Interviewer: The target is a DUF2505 domain-containing protein from Vibrio, or possibly one domain of it: MKRIELVHAYAAPLDEVIRFFSETDLIEEKYSKLGARYTRVRELVETDDGFRTRTEREVPAQVPSVLKAVLGASNQIRQQEQWHWLDDDTISCDLVVEIVGVPVTVQGEMRLIAFDDNQRCENHVTISVSSSLPFVGSTLRDFVAKDIKRLAEAEYEHIQQQVAVSAA

The starting nanobody, numbered sequentially along its chain, is: EVQLVESGGGLVQAGGSLRLSCVASGITLGDGIMAWYRQPPGNERDWVATIYGDKIKYADSVKGRFTVSRDNAKNTLYLQMNSLEPEDTATYYCWDGGAKIWGQGTLVTVSS

The predicted pose of the binder on its target:
């Protein structure tokens, strides 16, 4: 198992940042800027204590030759996010990512926390990647983990830039 | 157009045997990586066995009871399941790494 831990700080209210996970147009624009194609928000529903999303997108990857047995130059991604308000200042997410046709498990959490009377917030991200496939599974796990980290950092940069523009 | 179709599932009593088949169409099987997975009711998909060239590995829970084979002339991957236990009850899926596809699955129910 490979574990990724990130802390993403925003000079913006939690309410502005969460829109990039909860509003269809902002979700689609976010993934497009990260290089995804054919992004679709298949489900976006309110729940008793938060909301749930299900999205699909196609993501290109530069695949090492040893992994071409299990990964393509482009992969279909399905992502499920279940968001739960914990209190007035904290919303958490359980997330699952499927790489269609690839036997890897990608799951994680996000915890978005408001600070300084909601003038800034931090998103605490933990993602785990594992594969039980023999022969190539550890190489597959490590590549997927590296690419997910790269994309999570690019997502952070996109949101950070967008909330700065809105504040101006 | 590229498909994997599993068959051979059904109801069997504990101690029994079944042979599952996974027939490929739209591709020609070779010595690439293929696997069997299973999903017990209400649970996650579990790895069962993998074949890659001449190398075969099995999950500890099925070693000695299950045998994987591949017949390239029939474009088919097989799973021979012997000494079946109720814990083997699951939908069994075939997977091909080259094509990045799963089959639709075949249900195996082992009754006590």
């Amino acid at each position: 198992m490979k574990r990724i831990e990130l802390v993403h700080a925003y000079a913006a209210p939690l309410d502005e940042v969460i829109r990039f996970f909860s509003e269809t147009d902002l979700i689609e624009e976010k993934y497009s800027k990260l290089g995804a194609r054919y992004t679709r928000v298949r489900e976006l529903v309110e729940t008793d204590d938060g909301f749930r999303t299900r999205t699909e997108r196609e993501v290109p990857a530069q695949v090492p030759s040893v992994l071409k047995a299990v990964l393509g130059a482009s992969n279909q991604i399905r992502q499920q996010e279940q968001w739960h308000w914990l209190d007035d200042d904290t919303i958490s997410c359980d997330l699952v990512v499927e790489i269609v046709g690839v036997p890897v498990t990608v799951q994680g959490e996000m915890r978005l926390i408001a600070f300084d009377d909601n003038q800034r917030c931090e998103n605490h991200v933990t993602i785990s990647v594992s594969s039980s496939l023999p022969f190539v599974g550890s190489t597959l796990r490590d590549f997927v983990a590296k690419d997910i980290k790269r994309l999570a950092e690019a997502e952070y940069e996109h949101i950070q830039q967008q909330v700065a523009v809105s504040a101006a | 157009e590229v498909q994997l179709v599993e068959s051979g599932g059904g109801l069997v009593q504990a101690g029994g045997s079944l042979r599952l088949s996974c027939v490929a169409s739209g591709i020609t099987l070779g010595d690439g990586i293929m696997a069997w997975y299973r999903q017990p009711p209400g649970n996650e998909r579990d790895w069962v066995a993998t074949i890659y060239g001449d190398k075969i590995k099995y999950a500890d829970s099925v070693k000695g009871r299950f045998t994987v084979s591949r017949d390239n002339a029939k474009n088919t991957l097989y799973l021979q399941m012997n000494s079946l236990e109720p814990e083997d009850t699951a939908t069994y899926y075939c997977w091909d790494g080259g094509a990045k596809i799963w089959g639709q699955g075949t249900l195996v129910t082992v009754s006590s």

Designer: Every structure and binding effect we discuss is a computed prediction, and none comes from a laboratory measurement.

Interviewer: The first variant is T50W, in the binder's CDR2, where threonine rests against the target's L133, P134 and F135. How does it fare?

Designer: It ranks worse than the starting design, which remains the baseline. No reliable binding position emerges. Tryptophan is much larger than threonine, so it probably crowds that target loop.

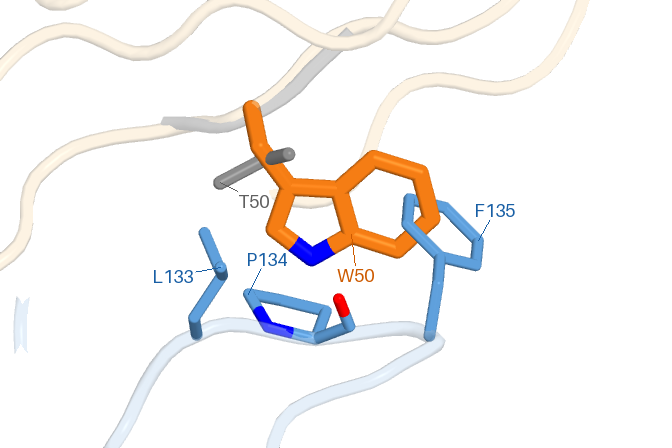
T50W laid onto the earlier pose beside L133, P134 and F135, with the old side chain gray, the new one orange and target residues blue. Throughout, dashed lines are the polar contacts of just the one model drawn; the text counts only contacts that most of the models share.

Interviewer: What about Y52F with G98S? The binder's Y52, in CDR2, lies against target F135, and G98, in CDR3, forms a backbone-to-backbone hydrogen bond with target A69.

Designer: The pair ranks about the same, so the baseline stays. F52 still meets F135, and S98 keeps the hydrogen bond. This suggests the tyrosine hydroxyl is dispensable, although the mutations could be offsetting each other.

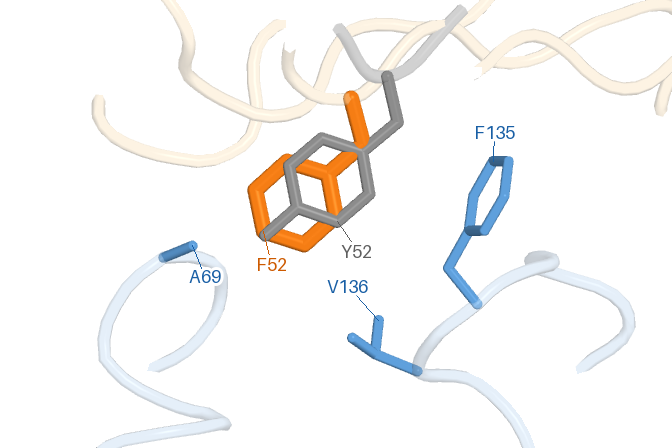
Y52F with target residues A69, F135 and V136.

Interviewer: The binder's W95, in CDR3, touches target V70, P103 and L133 and hydrogen-bonds to the backbone of G101. What does W95A do?

Designer: That variant is inferior by the score, and its placement is uncertain. Tryptophan bridges separate target loops with a broad nonpolar ring system that also donates a hydrogen bond. Alanine's methyl group presumably leaves that space empty.

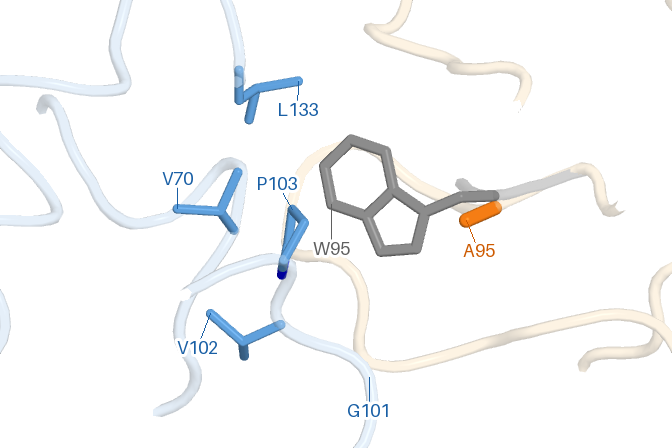
W95A laid onto the earlier pose, with target V70, G101, V102, P103 and L133.

Interviewer: And W95L, replacing the same bridging tryptophan with leucine?

Designer: It also ranks worse, again without a dependable pose. Leucine is hydrophobic, but it is smaller and has no side-chain hydrogen-bond donor. Nonpolar character alone seems insufficient here, though I can't separate the lost surface from the lost bond.

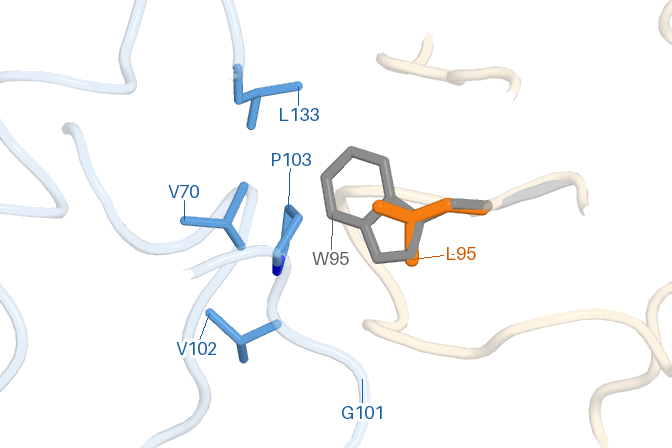
W95L laid onto the earlier pose, with target V70, G101, V102, P103 and L133.

Interviewer: Next, M34N comes with G98S. The binder's M34, in CDR1, has no consistent contact with the target, while G98 has that backbone bond to A69.

Designer: This variant ranks better, and both mutations enter the baseline. N34 makes no consistent contact either, S98 preserves the bond, and the binder's K100 gains a contact with target V102. The effect may be indirect, through the shape of the binder's loops. G98S brought no gain alongside Y52F, but neither mutation appears alone, so I can't assign the credit.

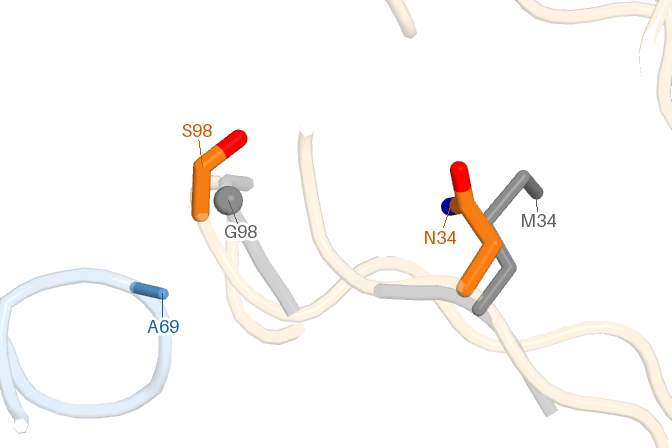
G98S and M34N, shown with target A69.

Interviewer: How about G32A with Y52L? The binder's G32, in CDR1, makes no regular target contact, and Y52 leans on F135.

Designer: Together they rank worse and are dropped. A32 has no regular contact either, L52 still reaches F135, and the binder's K100 adds a hydrogen bond to the backbone of target L71. Leucine may match F135 less well than a flat ring does, or alanine may constrain CDR1. Either way, an added hydrogen bond doesn't guarantee a better design.

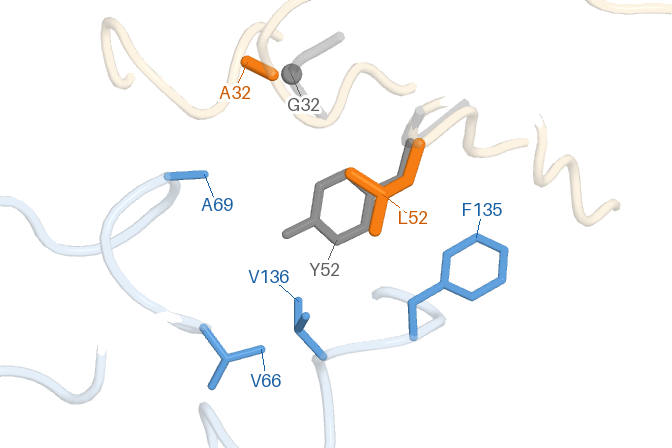
Y52L and G32A with target V66, A69, F135 and V136.

Interviewer: The binder's K57, in CDR2, runs along target P134 and F135. What happens with K57W?

Designer: It ranks far worse, and the prediction can't settle on a bound arrangement. Lysine can lay its slender carbon chain against nonpolar rings while keeping its charged tip in water. A wide, rigid tryptophan probably can't follow the same path.

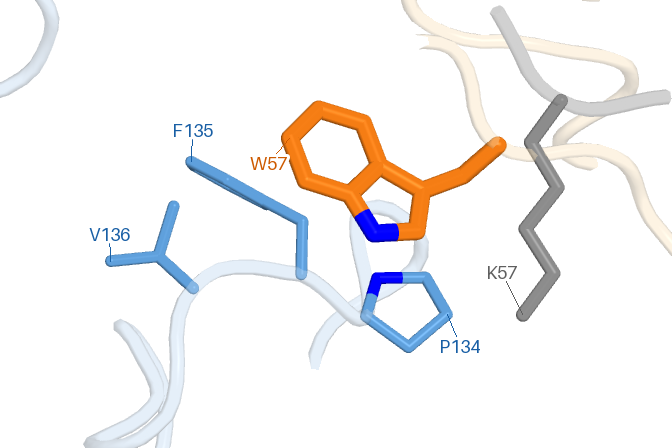
K57W beside target P134, F135 and V136.

Interviewer: In the current baseline, the binder's T50 contacts target P134 and F135. What does T50F give?

Designer: A variant that is far inferior by the score, with no trustworthy pose. Together with T50W, it suggests there is too little room here for an aromatic ring, however well one might suit the target's nonpolar chemistry.

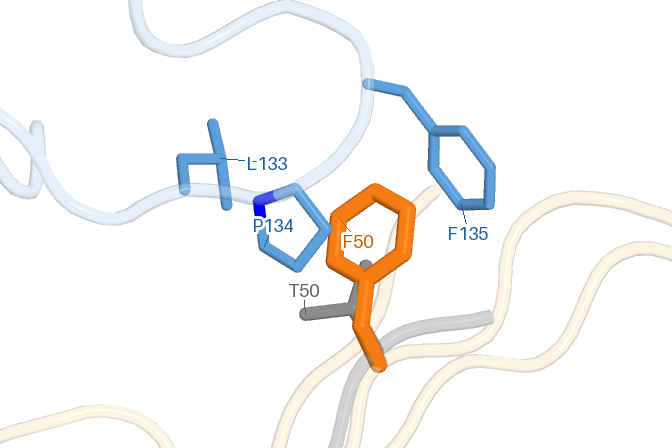
T50F beside target L133, P134 and F135.

Interviewer: Now Y52D, putting aspartate where the binder's tyrosine meets target F135.

Designer: That ranks far worse, and its position on the target is unresolved. The mutation removes a ring and brings a negative charge toward a nonpolar surface. Shielding that charge from water is likely costly, but losing the ring might be enough by itself.

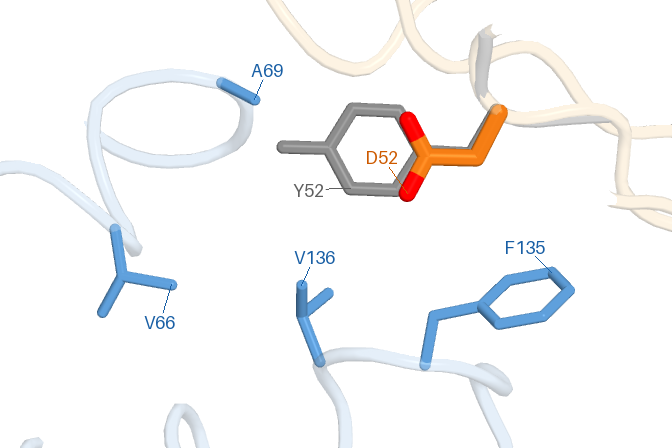
Y52D laid onto the earlier pose, with target V66, A69, F135 and V136.

Interviewer: What if that same partner of F135 becomes alanine, with Y52A?

Designer: The result is again far worse in rank, with no convincing docking arrangement. Alanine carries no charge, so charge isn't needed to explain a loss here. More likely, a methyl group can't cover F135 as tyrosine does.

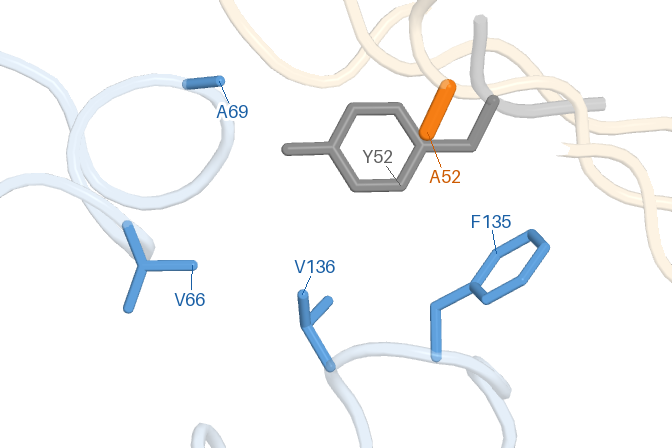
Y52A with target V66, A69, F135 and V136.

Interviewer: And Y52G, which removes the side chain facing F135 altogether?

Designer: By the score it is far inferior, and the pose is unreliable. Glycine offers no side-chain surface and may loosen CDR2 as well. The simplest reading of these substitutions is that F135 needs a substantial partner at binder position 52.

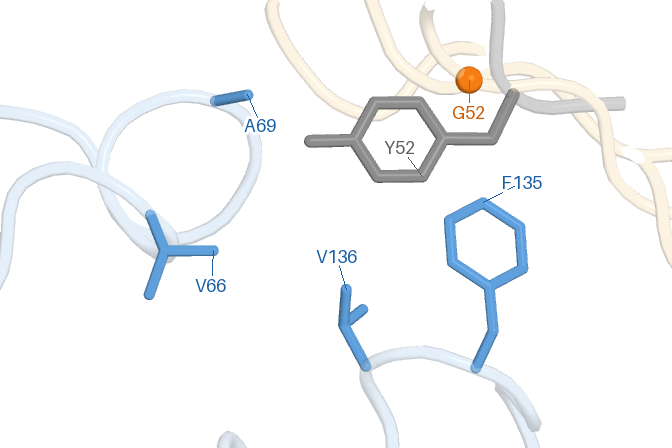
Y52G with target V66, A69, F135 and V136.

Interviewer: The baseline's S98 hydrogen-bonds through its backbone to target A69. How does S98P compare?

Designer: It ranks better and becomes the baseline. P98 only grazes A69, and the hydrogen bond is gone, so the contacts don't explain the gain. Proline lacks a backbone NH and restricts the chain's motion. It may hold CDR3 in a useful shape, which could be worth more than that bond.

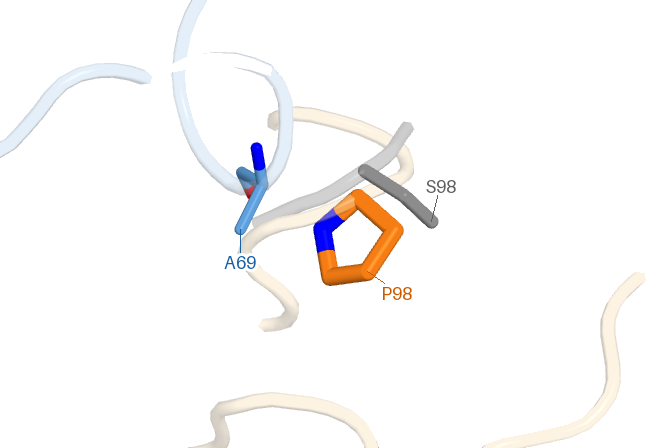
S98P beside target A69.

Interviewer: What about T50V, where the binder's threonine touches target P134 and F135?

Designer: This variant is superior by the score, and it carries forward. V50 contacts L133 as well as P134 and F135. In the binder's framework, W47 gains hydrogen bonding to target S132, including its backbone, while W102 loses contact with target P103. Valine has nearly threonine's shape, with a methyl replacing the hydroxyl, so it probably suits this nonpolar loop without the crowding an aromatic ring brings.

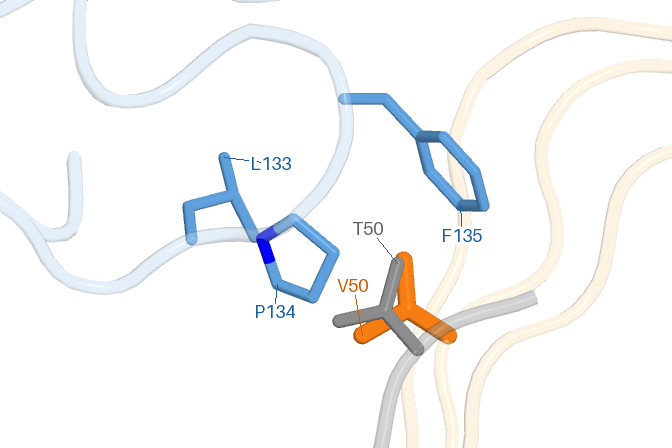
T50V beside target L133, P134 and F135.

Interviewer: Then K57I, replacing the binder's lysine alongside target P134 and F135.

Designer: It ranks far worse. I57 touches the same residues, so the contacts alone don't account for the drop. Isoleucine branches close to the backbone and, like tryptophan, lacks lysine's flexibility and positive charge. Either property could matter here.

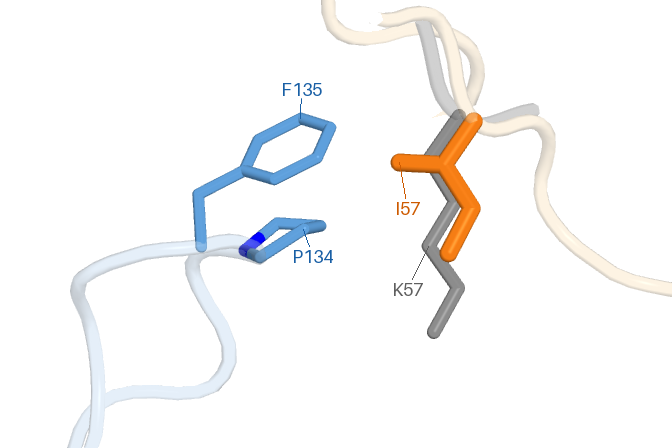
K57I beside target P134 and F135.

Interviewer: Another variant combines I33T and G97D. The binder's I33, in CDR1, sits against target A69 and L133, and G97, in CDR3, just brushes A69 and V70.

Designer: The combination is far inferior by the score and yields no well-defined complex. Both mutations bring polar groups toward nonpolar target residues. Threonine shrinks a hydrophobic side chain, while aspartate adds bulk and charge where there was only backbone. Either or both could be responsible.

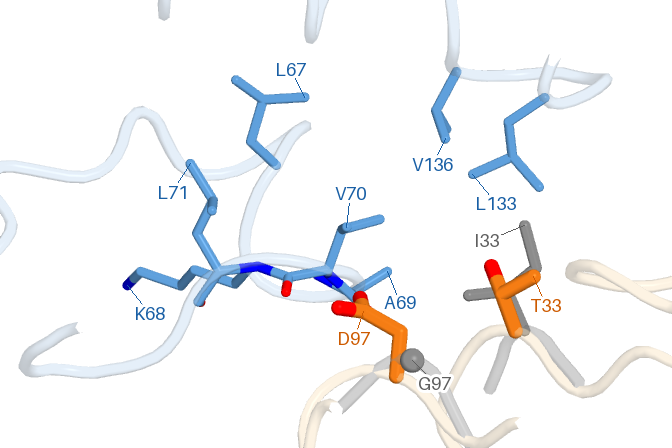
I33T and G97D laid onto the earlier pose, with target L67, K68, A69, V70, L71, L133 and V136.

Interviewer: How does V50I with Y52H do? The binder's V50 meets target L133, P134 and F135, and Y52 meets F135.

Designer: It ranks far worse. Both new side chains keep those partners, but the binder's K57 loses its contact with F135. Isoleucine's extra carbon might nudge the target loop, or the smaller, more polar histidine ring might suit F135 poorly. The pair doesn't tell us which.

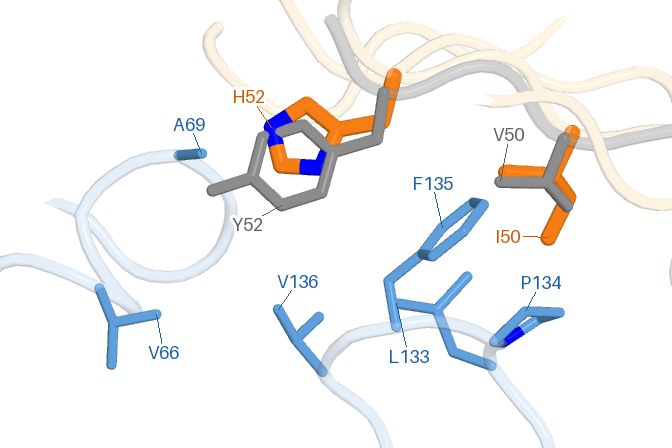
V50I and Y52H with target V66, A69, L133, P134, F135 and V136.

Interviewer: The binder's K100, in CDR3, lies against target V70, G101 and V102 and hydrogen-bonds to N75 and the backbone of S74. What does K100T do?

Designer: It ranks worse, so the baseline stands. The binder adopts a different pose, with T100 against target F143. Threonine is probably too short to cross the nonpolar residues and reach the polar groups beyond, so lysine may help fix the binder's orientation.

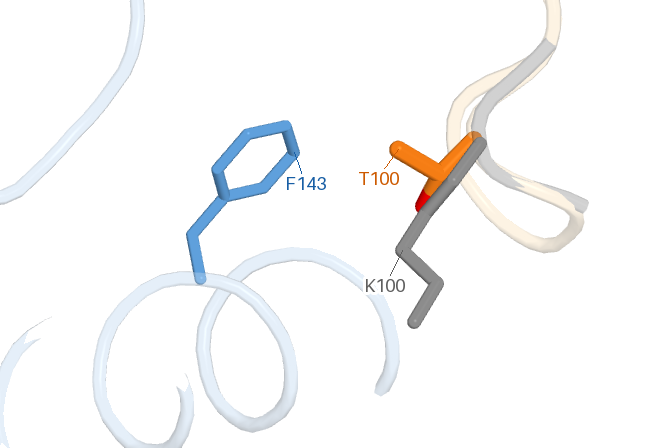
K100T with target F143, the old binder laid onto the new pose.

Interviewer: Which design is best overall?

Designer: The one carrying M34N, T50V and S98P. It ranks far better than the start, and its interface is predicted with confidence. Its sequence is: EVQLVESGGGLVQAGGSLRLSCVASGITLGDGINAWYRQPPGNERDWVAVIYGDKIKYADSVKGRFTVSRDNAKNTLYLQMNSLEPEDTATYYCWDGPAKIWGQGTLVTVSS

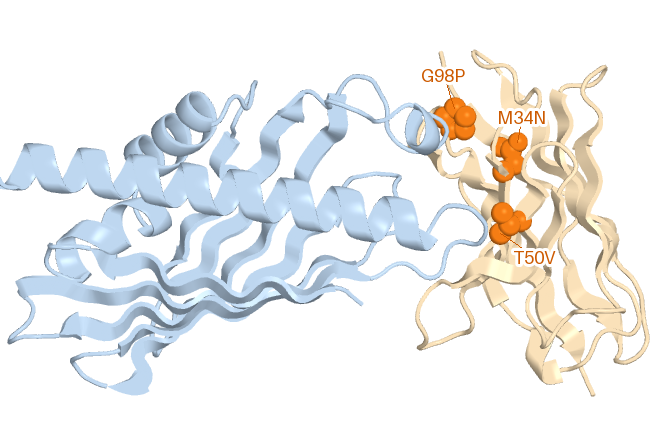
The whole final complex, with the target pale blue, the binder pale orange and side chains that differ from the start as orange spheres.

Interviewer: So what does this target want from a binder?

Designer: The predictions favor close nonpolar contact with its loops, with hydrogen bonds alongside. Around target L133, P134 and F135, they favor a small hydrophobic valine at binder position 50, a tyrosine or perhaps phenylalanine at 52, and a long, flexible lysine at 57. The binder's I33, W47 and K55 complete that side, with W47 hydrogen-bonding to target S132.

In CDR3, they favor tryptophan at 95, bridging target V70, P103 and L133 while bonding to the G101 backbone, and lysine at 100, reaching target S74 and N75. Proline at 98 is preferred despite little contact, and N34 stays with its own contribution unresolved.

They argue against aromatic bulk at binder position 50, small or acidic residues at 52, tryptophan or isoleucine at 57, and shortening the side chains at 95 or 100. Making 33 and 97 polar together is also disfavored. Although the target surface is largely nonpolar, added hydrophobicity is predicted to help only where the shape fits.